# Editing an antibody against a Bartonella protein

A histidine sits in a loop of the target, with an aspartate and a phenylalanine just before it and a helix bearing hydrophobic and charged side chains just after. This is the site approached by an antibody Fv on the BL00235/CARNS1 N-terminal domain-containing protein from Bartonella, of which the sequence here may be one domain. All structures and binding effects below are computed predictions, not experimental measurements.

Target sequence: MKKLALVCQRNAKLPFIFEAAKAANIELVMIYDIAENAPIQLPAAVTSTWQLPVFDHPDLALDVFAAGVKERNIGGVMTLCEEAIIWTALAAKKNQYSQY

Starting antibody: VH: QVQLVQSGAEVKKPGASVKVSCKASGYTFSNDFIHWVRQAPGQGLEWMGRIALFDDYQKYAPRLQDRVTMTRDTSTSTVYMELSSLRSEDTAVYYCARSNIKSDLSLDVWGQGTTVTVSS VL: DVVMTQSPLSLPVTLGQPASISCKSSQSLVSGRGNNLLNWFQQRPGQSPRRLIYKASNRASGVPDRFSGSGSGTDFTLKISRVEAEDVGVYYCMQTSSGSWTFGQGTRLEIK

Numbering runs sequentially along each chain rather than following an antibody scheme. Antibody residues are marked heavy or light, and their binding loops are called CDRs. Each candidate is made from the best design so far, the incumbent, and compared with it.

Candidate 1. Changing heavy tyrosine 57 to phenylalanine, in CDR-H2, leaves predicted affinity about the same. The tyrosine hydrogen-bonds to target Asp63 and lies against Asp63 and Ala67, whereas phenylalanine keeps only the packing on Asp63. Hydrogen bonds appear elsewhere, to target His57 and the backbone of Phe55, so the hydroxyl may be dispensable or its loss offset. The starting design remains the incumbent.

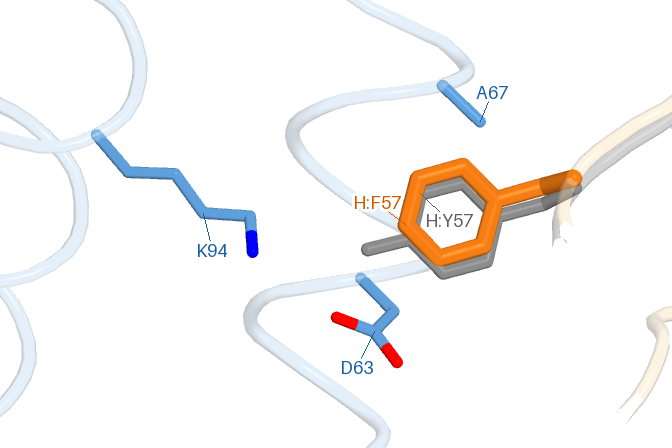
Heavy tyrosine 57 (gray) to phenylalanine (orange), with target Asp63, Ala67 and Lys94 in blue. The close-ups each come from a single predicted structure, whose polar contacts are dashed; the description keeps to bonds found in a majority of the models.

Candidate 2. Heavy lysine 102 to serine, in CDR-H3, is predicted to improve binding. Both residues hydrogen-bond to target Gln51. With serine, heavy Ile101 also meets Gln51, heavy Asp55 forms a salt bridge with target Arg72, and heavy Tyr57 trades its hydrogen bond to target Asp63 for contact with Leu60. A shorter side chain may let the surfaces settle together while preserving the polar link. The edit is carried forward.

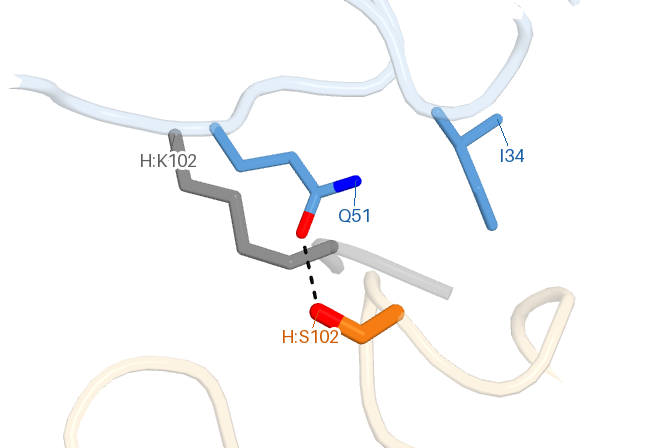
Heavy lysine 102 to serine near target Ile34 and Gln51, with the old antibody laid onto the new pose.

Candidate 3. Light arginine 33 to leucine, in CDR-L1, is expected to reduce affinity greatly. The incumbent's arginine rests against target Phe55, but the leucine variant cannot be placed reliably on the target. Leucine offers a hydrophobic surface without arginine's reach or positive charge, which plausibly matter in this acidic neighborhood. Arginine stays.

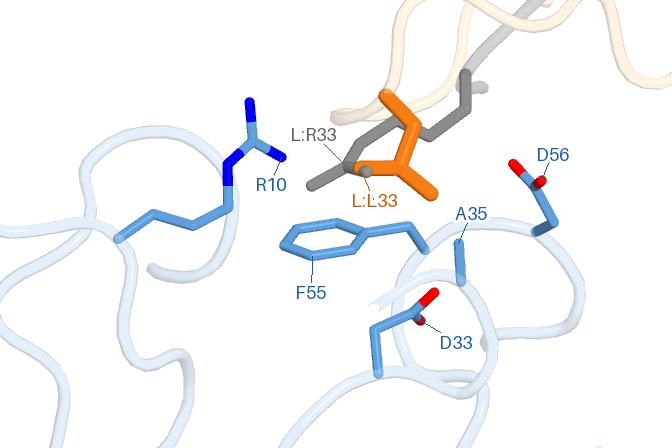
Light arginine 33 to leucine, with target Asp33, Phe55 and Asp56.

Candidate 4. With light arginine 33 changed to asparagine, predicted affinity is lower. Asparagine keeps the contact with target Phe55, touches Asp56 and hydrogen-bonds to Asp33 and Asp56. However, the antibody shifts: heavy Arg50 gains a salt bridge to target Asp63, while heavy Asp55 loses its bridge to target Arg72. Extra local hydrogen bonds need not pay off when the wider interface moves. The edit is dropped.

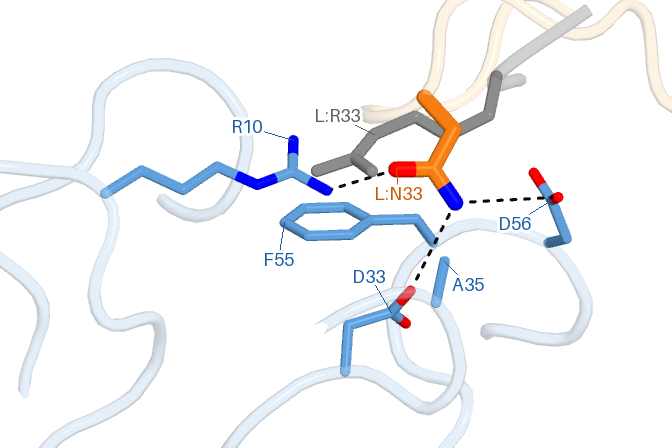
Light arginine 33 to asparagine, with target Asp33, Phe55 and Asp56.

Candidate 5. Heavy tyrosine 57 to tryptophan is predicted to impair binding severely. Tyrosine now lies against target Leu60 and Asp63, while tryptophan contacts Asp63 and Ala67. Despite gains elsewhere, the salt bridge to target Arg72 disappears, as does the contact of heavy Ile101 with target Gln51. Since phenylalanine is tolerated in the starting design, the double ring may simply be too bulky beside this helix. Tyrosine is retained.

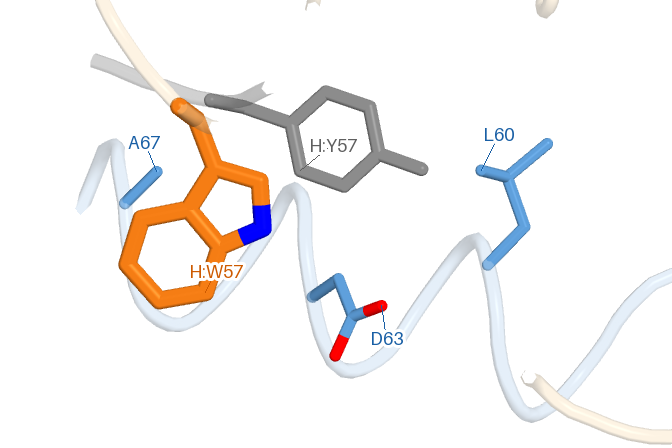
Heavy tyrosine 57 to tryptophan, beside target Leu60, Asp63 and Ala67.

Candidate 6. Editing heavy arginine 50 to lysine, in CDR-H2, gives much lower predicted affinity. Arginine only grazes target Leu60 in the incumbent, and no dependable binding arrangement emerges with lysine. That slight contact does not explain the loss, but keeping the positive charge is evidently not enough. The incumbent stands.

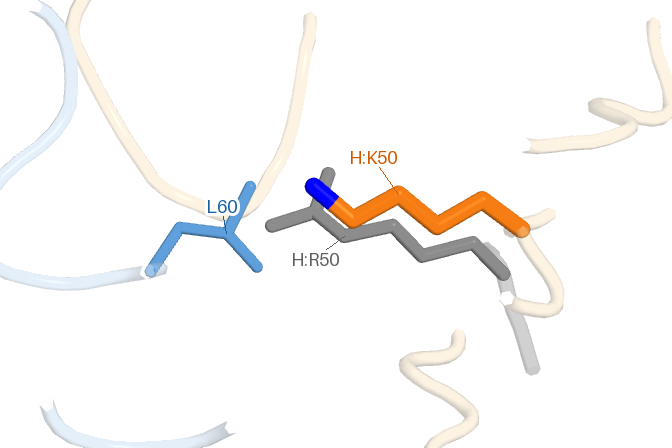
Heavy arginine 50 to lysine, near target Leu60.

Candidate 7. Heavy isoleucine 101 to phenylalanine, in CDR-H3, makes no appreciable difference to predicted binding. Isoleucine sits against target Gln51, Leu52 and Pro53, and the ring keeps these partners while also reaching Ile34. There seems to be room for a larger hydrophobic group but little reward for it, so isoleucine stays.

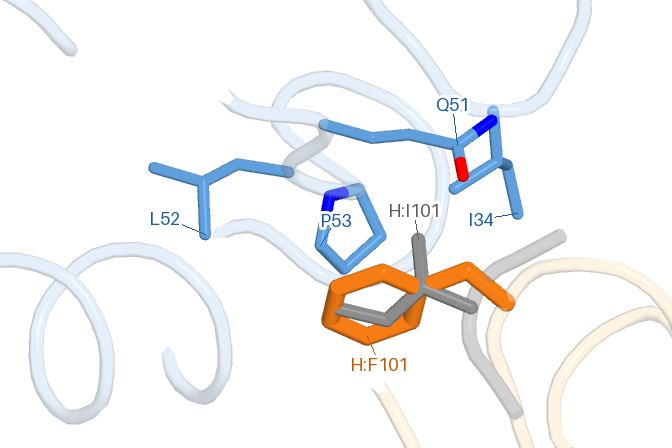
Heavy isoleucine 101 to phenylalanine, with target Ile34, Gln51, Leu52 and Pro53.

Candidate 8. Heavy asparagine 31 to phenylalanine, in CDR-H1, is expected to reduce affinity sharply. Asparagine makes only a glancing contact with target Gln51, and the variant's position on the target is uncertain. A large nonpolar ring may fit poorly at this edge of the interface, although the contacts do not establish a cause. The edit is discarded.

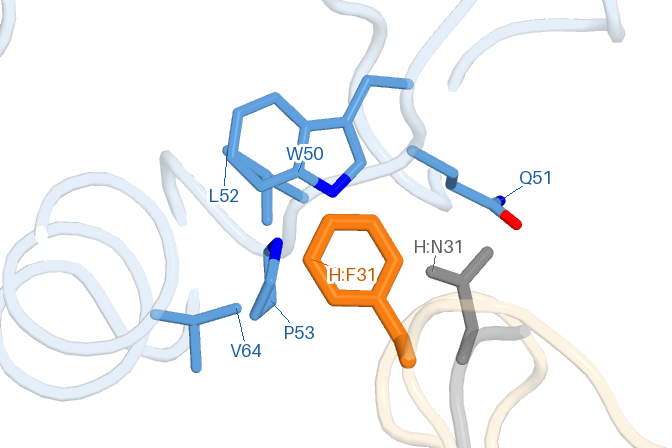
Heavy asparagine 31 to phenylalanine, laid onto the earlier pose near target Trp50, Gln51 and Pro53.

Candidate 9. Predicted affinity is far lower after changing light leucine 37 to alanine, in CDR-L1. Leucine presses against target Asp56 and His57, whereas alanine holds no consistent contact, and heavy Ile101 also loses touch with target Gln51. A methyl group is probably too short to support the target loop, whose polar residues also offer surfaces for packing. Leucine is kept.

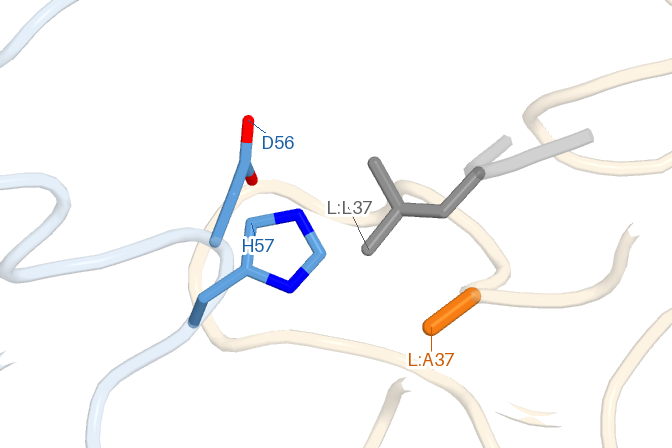
Light leucine 37 to alanine, with target Asp56 and His57.

Candidate 10. Light serine 31 to asparagine, also in CDR-L1, is predicted to impair binding greatly. Serine sits against target Asp56 and hydrogen-bonds to it, while the asparagine variant yields no trustworthy complex. An amide can donate hydrogen bonds too, so the difficulty may lie in its larger size or different geometry. Serine remains.

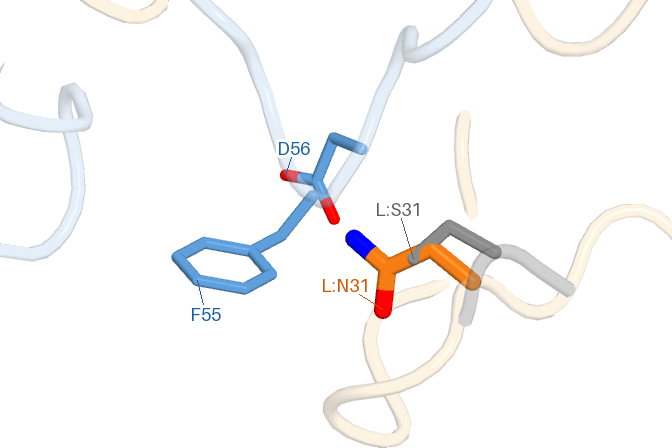
Light serine 31 to asparagine, laid onto the earlier pose beside target Phe55 and Asp56.

Candidate 11. Changing heavy phenylalanine 33 to glycine, in CDR-H1, is expected to reduce affinity by a wide margin. The ring covers Leu60 and Val64 on the target helix, and glycine makes no lasting contact. Heavy Tyr57 and Ile101 also lose packing partners, although the latter picks up target Ile34. The ring likely both buries a hydrophobic patch and steadies the surrounding fit, and it is retained.

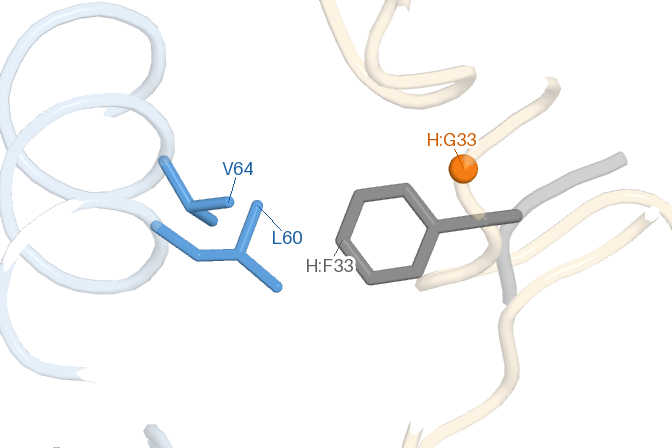
Heavy phenylalanine 33 to glycine, with target Leu60 and Val64.

Candidate 12. With light threonine 96 changed to asparagine, in CDR-L3, predicted affinity is higher. The backbone hydrogen bond with target His57 persists, and asparagine additionally packs against that histidine. Its side chain extends farther than threonine's, which probably lets it fill space beside the ring. This candidate becomes the incumbent.

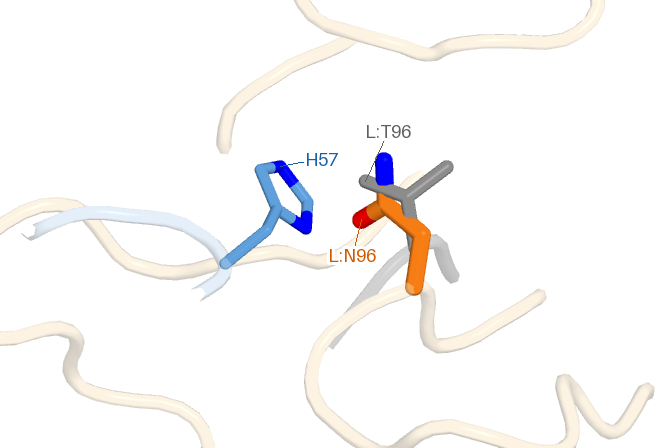
Light threonine 96 to asparagine, beside target His57.

Candidate 13. Light asparagine 35 to glutamate, in CDR-L1, is predicted to impair binding severely. Asparagine touches target Asp56 and hydrogen-bonds to it, whereas glutamate brings a negative charge close to that carboxylate. Repulsion and the lost bond are the likely causes. The heavy chain gains some contacts, but its Ser102 loses target Gln51 and its Leu105 leaves target Pro53 and His57. The edit is not kept.

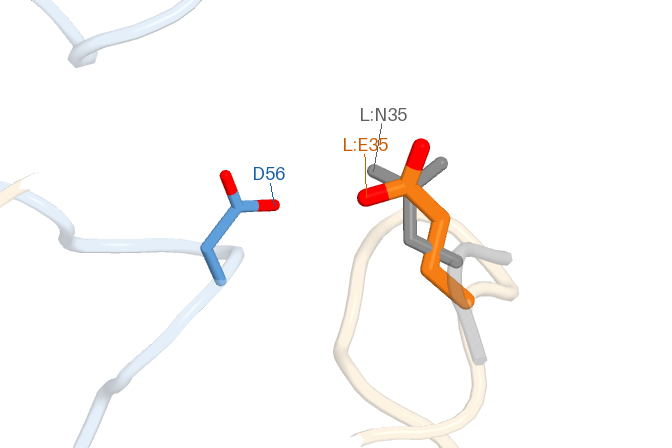
Light asparagine 35 to glutamate, beside target Asp56.

Candidate 14. Heavy isoleucine 101 to leucine leaves expected affinity essentially unchanged. Isoleucine contacts target Gln51 and Pro53, and leucine keeps only Pro53, while heavy Phe54 gains contact with target Val64. Together with the phenylalanine result, this suggests that the position accepts several hydrophobic shapes. The incumbent is unchanged.

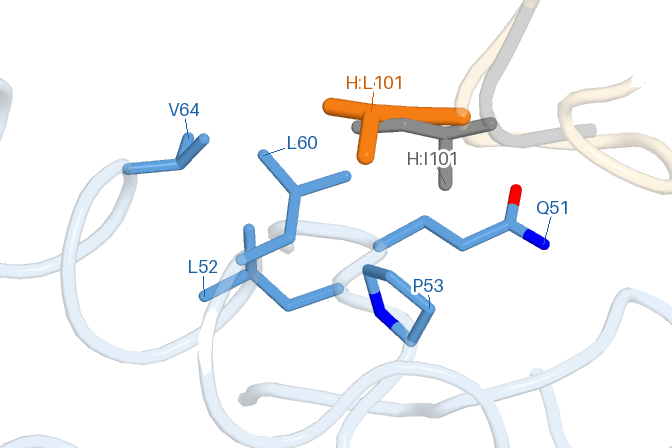
Heavy isoleucine 101 to leucine, with target Gln51, Pro53 and Val64.

Candidate 15. Light asparagine 35 to glycine is expected to reduce affinity. Both the hydrogen bond and the packing with target Asp56 vanish, as does the bond from heavy Ser102 to target Gln51. The penalty is milder than with glutamate, consistent with glycine removing a favorable partner without adding a repelling charge. Asparagine stays.

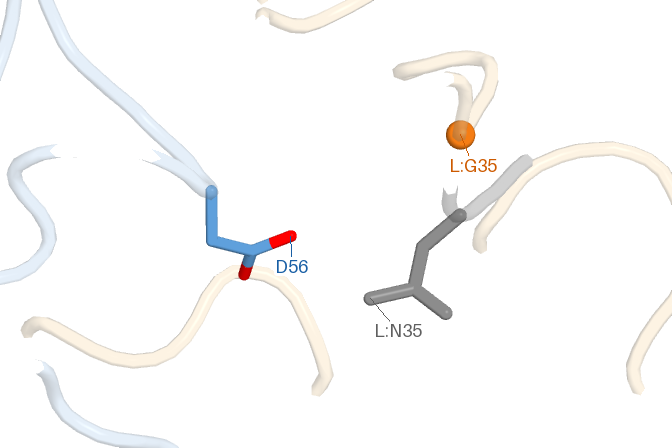
Light asparagine 35 to glycine, beside target Asp56.

Candidate 16. Light asparagine 96 to tyrosine is expected to enhance affinity. Both residues lie against target His57 and keep the backbone hydrogen bond, so the contacts alone do not explain the gain. One reasonable inference is that a broad aromatic face complements the histidine ring better than a small amide does. Tyrosine is carried forward.

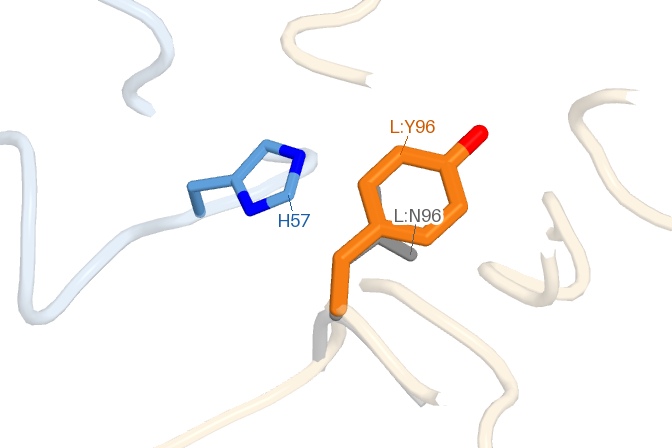
Light asparagine 96 to tyrosine, beside target His57.

Candidate 17. Changing heavy serine 102 to phenylalanine makes predicted affinity much lower. The hydrogen bond to target Gln51 gives way to packing, and the antibody moves. New contacts form elsewhere, but heavy Ile101 parts from target Gln51 and heavy Leu105 from target Pro53. Unlike lysine or serine, this side chain cannot donate a hydrogen bond, and its rigid bulk may displace CDR-H3. Serine is retained.

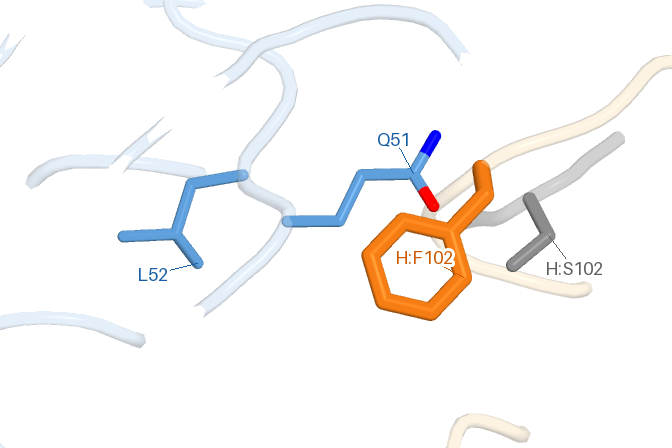
Heavy serine 102 to phenylalanine, with target Gln51 and Leu52.

Candidate 18. Light tyrosine 96 to methionine is predicted to impair binding. Methionine preserves the backbone hydrogen bond and the packing with target His57, although heavy Leu105 loses contact with target Pro53. A flexible chain may support the histidine less well than a flat ring. Tyrosine stays.

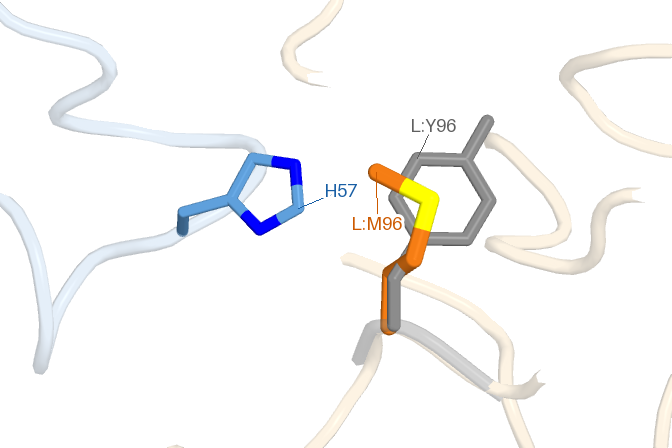
Light tyrosine 96 to methionine, beside target His57.

The best design overall is candidate 16, which combines heavy lysine 102 to serine with light threonine 96 to tyrosine, reached by way of asparagine. Its predicted affinity is much higher than that of the starting antibody, and its interface is modelled with confidence.

Final antibody: VH: QVQLVQSGAEVKKPGASVKVSCKASGYTFSNDFIHWVRQAPGQGLEWMGRIALFDDYQKYAPRLQDRVTMTRDTSTSTVYMELSSLRSEDTAVYYCARSNISSDLSLDVWGQGTTVTVSS VL: DVVMTQSPLSLPVTLGQPASISCKSSQSLVSGRGNNLLNWFQQRPGQSPRRLIYKASNRASGVPDRFSGSGSGTDFTLKISRVEAEDVGVYYCMQYSSGSWTFGQGTRLEIK

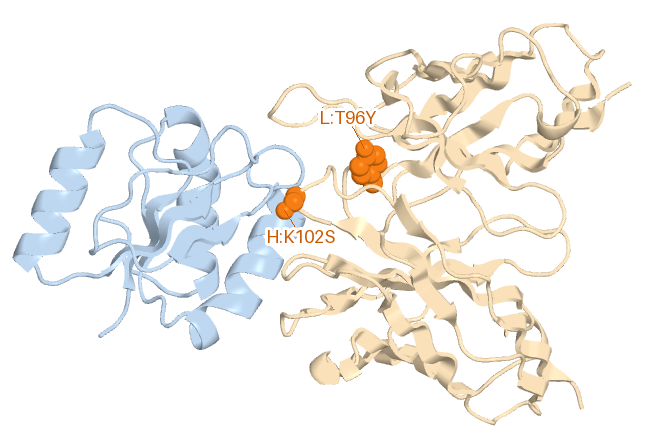
The final complex, with the target pale blue, the antibody pale orange and the side chains that differ from the start as orange spheres.

Against this target, the predictions favor a light chain that closely fits the loop from target Phe55 to His57. Target Asp56 suits neutral hydrogen-bond donors, light Ser31 and Asn35, with light Leu37 packed alongside. Target His57 is best served by tyrosine among the residues tried at light position 96. Light Arg33 supplies a long, positive side chain that lies against target Ile34 and Phe55 and pairs with Asp33.

On the heavy chain, the predictions favor aromatic cover for the target helix from Phe33, a single ring at position 57, and arginine over lysine at position 50. A small polar residue at heavy 102 suits target Gln51, while heavy 101 accepts varied hydrophobic side chains. Heavy Leu105 and Asp55 add packing and a salt bridge, though neither is tested by an edit. The predictions disfavor negative charge beside target Asp56, stripping down heavy Phe33 or light Leu37 or Asn35, enlarging light Ser31, and placing bulkier rings at heavy positions 31, 57 or 102.